User: The target is an anti-sigma factor antagonist from Thermomonosporaceae: MNTTYTAEGHIDAHPQVVLSVAHGPGGAIATLQGDLDVATAPALREGLLALLRPGLRLLVLDLSRLWFCDAAGVSVLLGTRRRATLLHIPLRLAAPRSRVAKILEVTGADCGFMIYSTLPEALALPLPPTLGPDRHRALCAG

The starting design is a 73-residue minibinder: MKSKEEKEEMREEMIETLRFMTKIIVYIIKEFIKNKKKGGKSEEDEEDLELLKRMMRNMQAFLRRMLRFFLNQ

The predicted pose of the binder on its target:
Amino acid sequence: MNTTYTAEGHIDAHPQVVLSVAHGPGGAIATLQGDLDVATAPALREGLLALLRPGLRLLVLDLSRLWFCDAAGVSVLLGTRRRATLLHIPLRLAAPRSRVAKILEVTGADCGFMIYSTLPEALALPLPPTLGPDRHRALCAG
Amino acid sequence: MKSKEEKEEMREEMIETLRFMTKIIVYIIKEFIKNKKKGGKSEEDEEDLELLKRMMRNMQAFLRRMLRFFLNQ
Repeated sequence: MNTTYTAEGHIDAHPQVVLSVAHGPGGAIATLQGDLDVATAPALREGLLALLRPGLRLLVLDLSRLWFCDAAGVSVLLGTRRRATLLHIPLRLAAPRSRVAKILEVTGADCGFMIYSTLPEALALPLPPTLGPDRHRALCAG
Repeated sequence: MKSKEEKEEMREEMIETLRFMTKIIVYIIKEFIKNKKKGGKSEEDEEDLELLKRMMRNMQAFLRRMLRFFLNQ
């Protein structure tokens, strides 16, 4: 068991969604569990924004347990990215389920994110400066 | 009470959400039309119908929230 990230807090968002956070020397892993929709978005938005403190080195959103995401959910994810960008905190999305990944694609929101098929892949980086992150940022710097 | 900057950010987020709702609904409708040309039902059609129904309910709730927000400006 890798203990690089220690679970130290439970951020209650809403009864139908759970935000679980593990902190480690490389950053934080926030696991979203349940549904991200119009009913849960306000609380989850506030929970995610509270994680983004100056000095955080990386935030990884683990989407492997996120079963549903609608337009309100996409907006929460983008708002999180906007705050992370302002604070110069890299933001990675890990393991979106096929339905959620399709929603991100259809909305075009996937262009603004570094998205990885699995959590270990999202945690294995830093990438060299000449690969994906630089190209991805340039392509989606809107 | 929310600040002026927070209210403006909320307005922009609501407009952004409405844009995404439109894209998603158009996509789902296009998938229904494409599957109708195949002349049958598939398991993906049933999942897409349930997704559309849920998203229509969520859009209704969102529009009510948006109307309340703008009427209180």

Where do they meet?

Reply: Two binder helices lie across a site that includes the target's helical residues A71, V74, S75, L78, I103 and T107 and its loop residues D35, D37, V38, F68 and D70. All structures here, and all verdicts on whether binding rises, falls or holds, are computed rather than measured. Each mutant is made from, and compared with, the best design so far, called the template.

User: What does Y to L at position 27 do?

Reply: Y27, on the binder's first helix, rests against the target's K102 and V106. The edit is predicted to weaken binding. Leucine keeps both neighbours, though a salt bridge from binder E47 to target R99 disappears. The larger ring may cover this patch better.

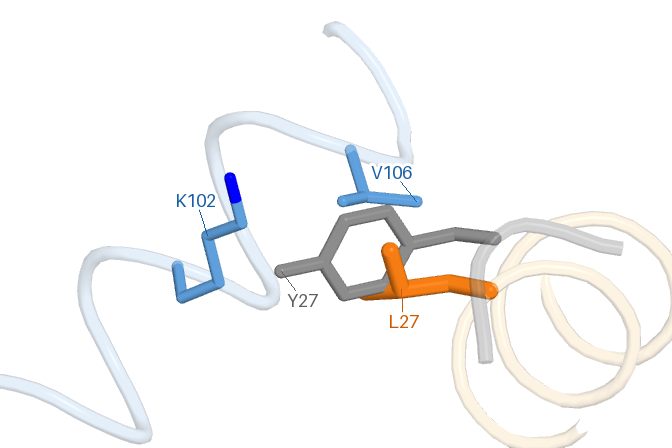
Y to L at position 27, old side chain gray and new one orange, with target K102 and V106 in blue. Throughout, dashed lines are the polar contacts of just the one model drawn; the text goes by what most predictions agree on, which may be fewer bonds.

User: And R to W at position 54?

Reply: R54, on the second helix, forms salt bridges with target D35 and D37 and leans on F68. The modelled interface deteriorates. Tryptophan still meets F68 but cannot pair with the aspartates, which probably explains the loss. Binder E47 also loses its bridge to target R99.

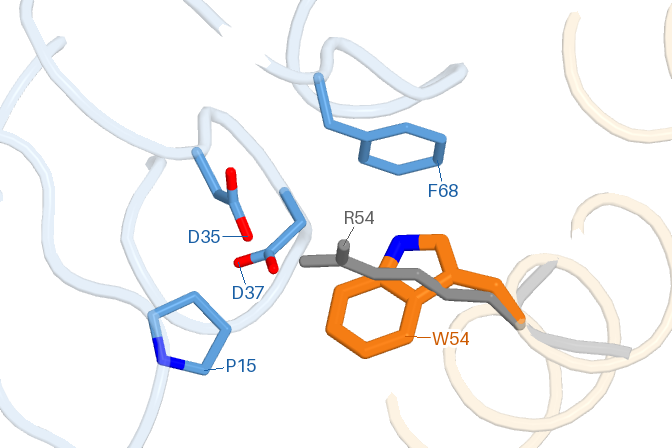
R to W at position 54, near target D35, D37 and F68.

User: What about R to V at position 54?

Reply: This removes the same arginine from the target's two aspartates, and is predicted to weaken binding greatly. Only the contact with target F68 survives. Valine lacks both arginine's charge and tryptophan's broad surface, which may be why it fares worse still.

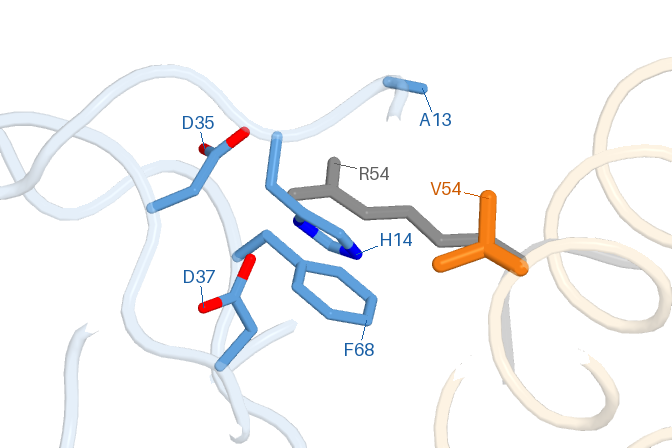
R to V at position 54, with target D35, D37 and F68.

User: How does R to E at position 64 fare?

Reply: R64, on the second helix, has no lasting contact with the target. Predicted binding is essentially unchanged, and the template stays. Glutamate finds no partner either, so the charge reversal probably lies too far away to matter.

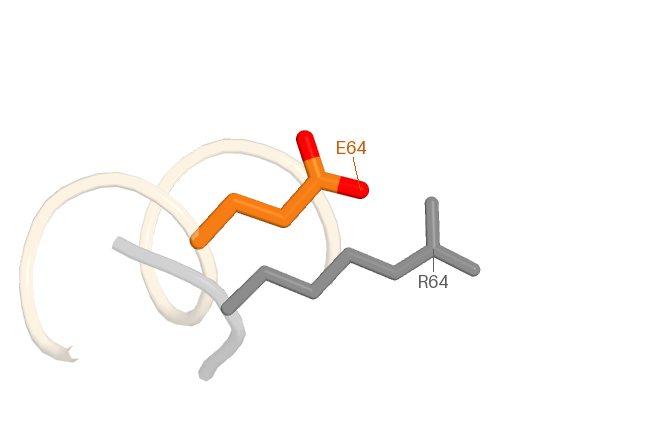
R to E at position 64, with no target residue near enough to draw.

User: What happens with I to F at position 24?

Reply: I24, on the first helix, nestles among target A71, I103 and T107. The modelled interface deteriorates sharply. The mutant cannot be placed reliably on the target, so its contacts are unknown. The ring may be too bulky for the space isoleucine fills.

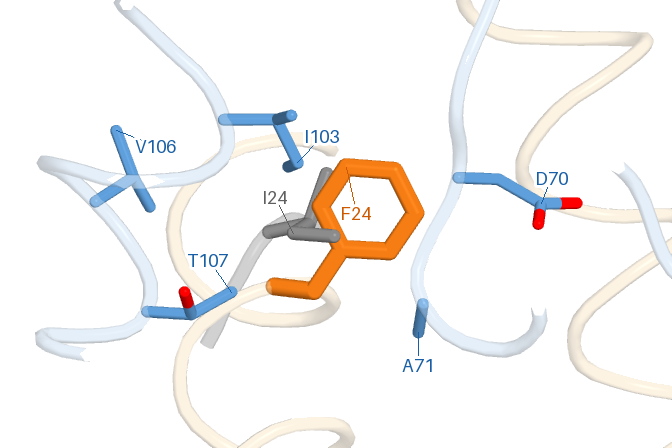
I to F at position 24, with target A71, I103 and T107.

User: And N to V at position 58?

Reply: N58, on the second helix, touches target V38 and hydrogen-bonds to D70. Binding is predicted to weaken severely. Valine retains V38 but loses the hydrogen bond, and binder M55 comes away from target F68. The target's carboxylate likely needs a polar partner here.

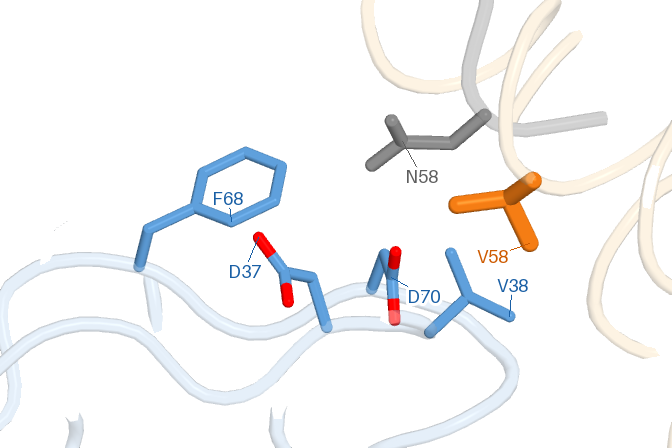
N to V at position 58, beside target V38 and D70.

User: What does A to W at position 61 give?

Reply: A61, on the second helix, only grazes target V38. The modelled interface holds level, and the edit is not kept. Tryptophan makes fuller contact with V38, but that apparently adds little.

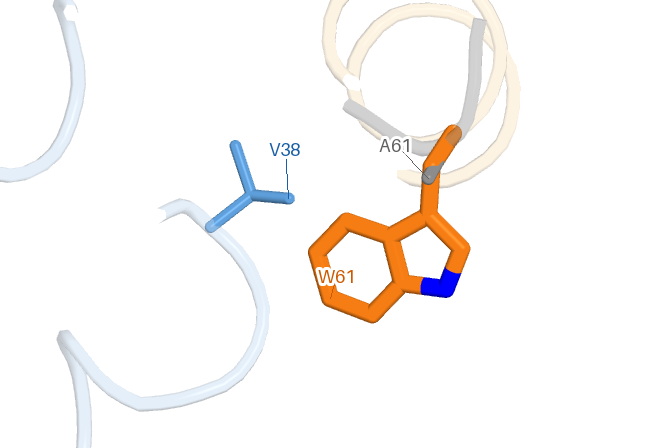
A to W at position 61, next to target V38.

User: How about L to A at position 51?

Reply: L51, on the second helix, lies against target F68 and R99. Predicted binding stays about the same, so leucine remains. Alanine touches only R99, while binder Y27 gains target I103. The bridge from binder E47 to R99 goes again, suggesting that its loss alone does not explain the earlier setbacks.

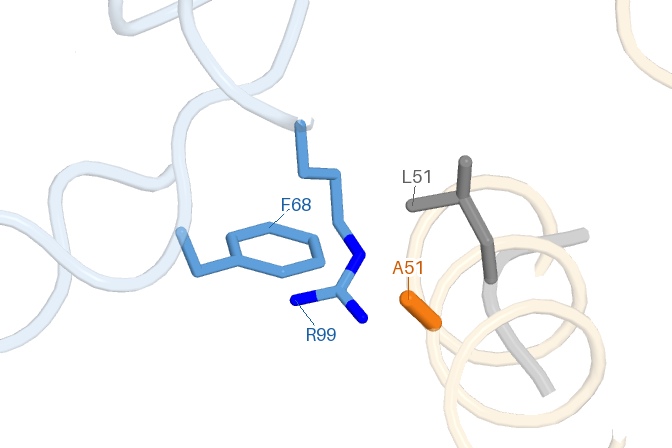
L to A at position 51, with target F68 and R99.

User: And F to M at position 20?

Reply: F20, on the first helix, contacts target A71, V74, L78 and T107. The edit is predicted to strengthen binding, and this mutant becomes the template. Methionine trades A71 for S75 and keeps the rest, perhaps because a flexible chain follows this surface better than a rigid ring. Binder E13 gains a hydrogen bond to target S75, while binder E16 loses its salt bridge to target R82 and binder K23 its packing against target T107.

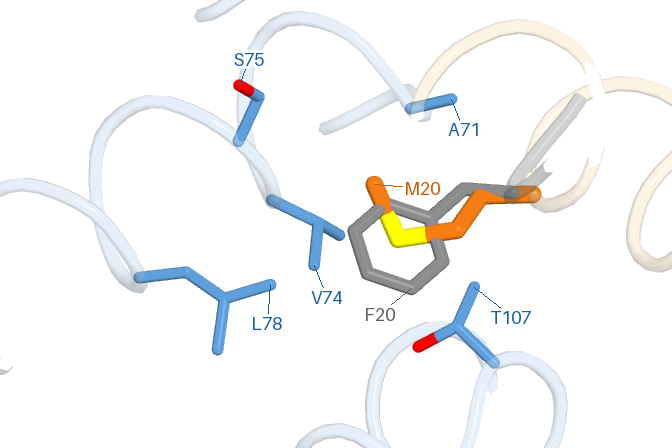
F to M at position 20, among target A71, V74, S75, L78 and T107.

User: What comes of L to Y at position 51?

Reply: L51 still sits against target F68 and R99. With tyrosine, the modelled interface deteriorates. The new residue adds target I103 and a hydrogen bond to the C69 backbone, and binder D48 pairs with target R99. However, binder E13 loses its links to target R45 and S75, which may outweigh the local gains.

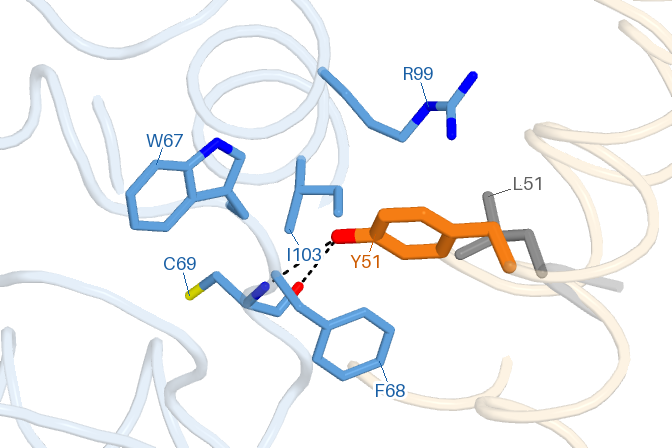
L to Y at position 51, near target F68, C69, R99 and I103.

User: What about M to N at position 55?

Reply: M55, on the second helix, touches target F68 and D70. Predicted binding hardly moves, and methionine stays. The shorter asparagine only brushes those residues, so this packing seems to contribute little.

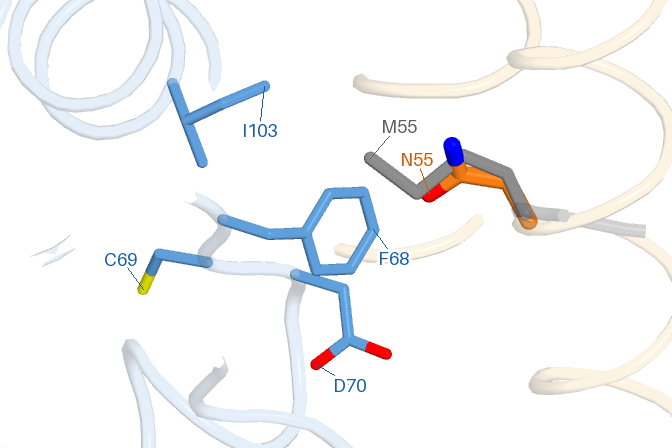
M to N at position 55, beside target F68 and D70.

User: How does M to F at position 21 turn out?

Reply: M21, on the first helix, rests on target A71. The modelled interface improves, and the template now carries both M20 and F21. Phenylalanine spans target D70 and A71, and binder F62 comes against target V38. The broad ring plausibly fills space left over the small alanine.

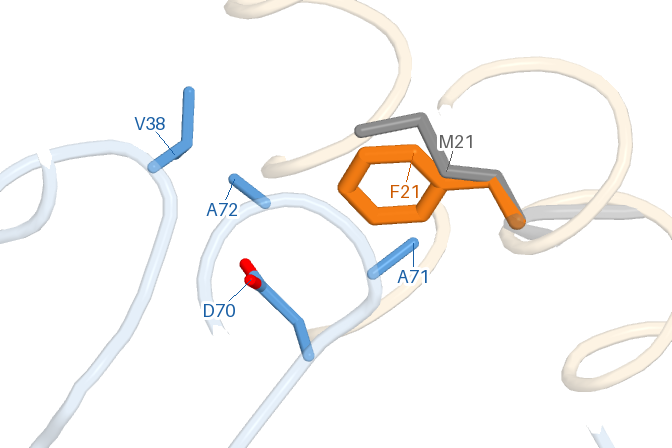
M to F at position 21, with target V38, D70 and A71.

User: And R to E at position 65?

Reply: R65, on the second helix, hydrogen-bonds to the backbone of target V38. Binding is predicted to be much the same, leaving the template unchanged. Glutamate scarcely reaches V38, so that bond appears dispensable.

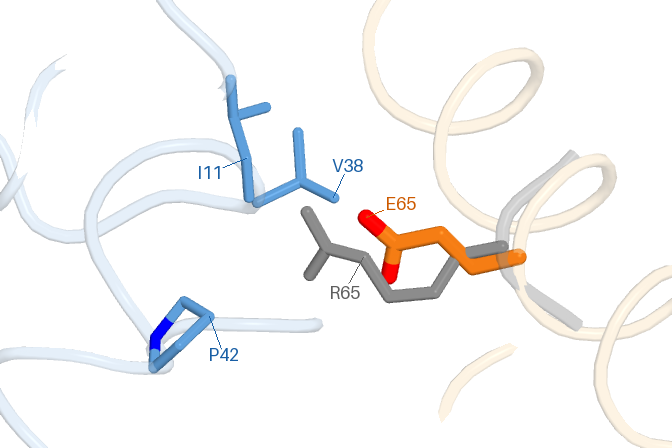
R to E at position 65, near target I11, V38 and P42.

User: What does F to E at position 21 do?

Reply: F21 covers target D70 and A71. Replacing it is predicted to weaken binding greatly. Glutamate touches A71 and hydrogen-bonds to its backbone, but brings negative charge close to D70, a likely source of repulsion. Binder E13 and T17 lose their hydrogen bonds to target S75, and E13 its bridge to target R45. Extra packing by binder M20, I24 and Y27 does not compensate.

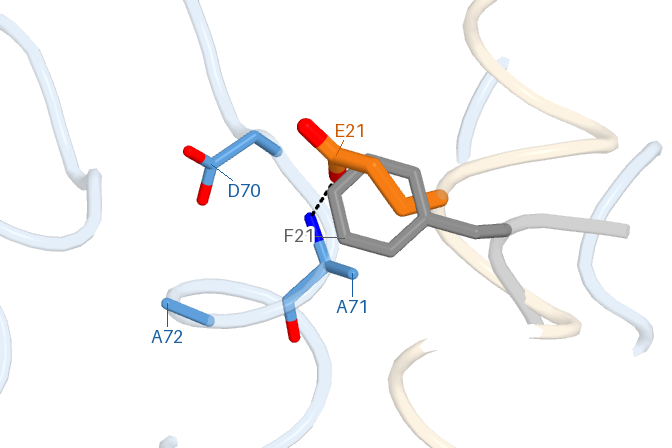
F to E at position 21, beside target D70, A71 and A72.

User: What about L to Y at position 51 on this template?

Reply: L51 contacts target F68 and R99, as before. This time the modelled interface is about as good, and leucine is retained. Tyrosine keeps both neighbours, and binder D48 again pairs with target R99. Binder E13 now keeps its contacts, which may explain why the same edit fares differently.

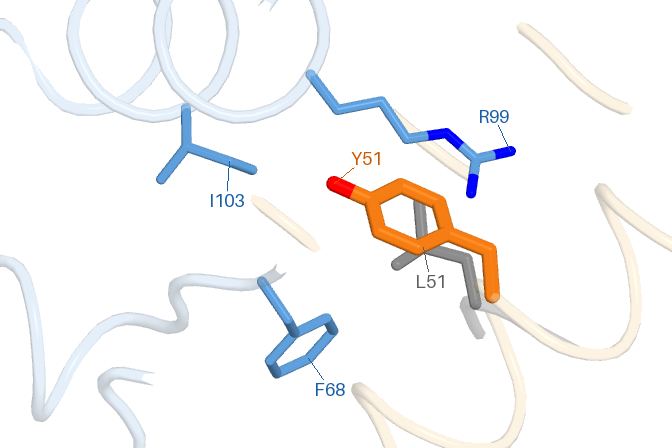
L to Y at position 51, with target F68, R99 and I103.

User: And R to Q at position 65?

Reply: R65 again starts with its hydrogen bond to the target's V38 backbone. No real shift in binding is predicted, so arginine stays. Glutamine, like glutamate, only skims V38, further suggesting a tolerant position.

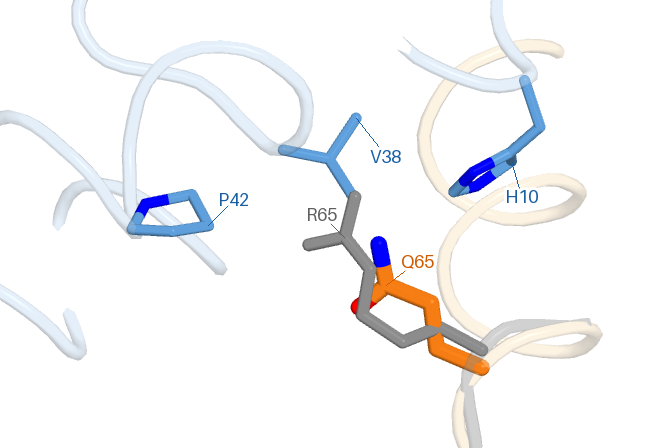
R to Q at position 65, near target H10, V38 and P42.

User: Which design is best overall?

Reply: The template with F to M at position 20 and M to F at position 21 is predicted to bind far better than the start, with a confidently modelled interface: MKSKEEKEEMREEMIETLRMFTKIIVYIIKEFIKNKKKGGKSEEDEEDLELLKRMMRNMQAFLRRMLRFFLNQ

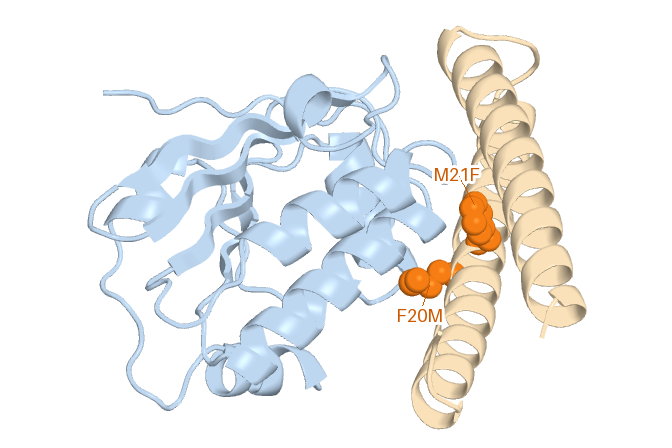
The final complex, target pale blue and binder pale orange, with the changed side chains M20 and F21 as orange spheres.

User: What does this target want from a binder?

Reply: On the binder's first helix, the predictions favor hydrophobic side chains of particular shapes: flexible M20 against target V74 and L78, aromatic F21 over D70 and A71, compact I24 by I103 and T107, and Y27 along K102 and V106. Binder E13 and T17 add polar contacts to target S75, though neither is tested directly.

On the second helix, they favor positive R54 facing target D35 and D37, and hydrogen-bonding N58 facing D70. Binder positions 55, 61, 64 and 65 tolerate the edits tried, and tyrosine at 51 offers no advantage. The predictions argue against negative charge at 21, a bulky ring at 24, leucine at 27, and hydrophobic replacements at 54 or 58.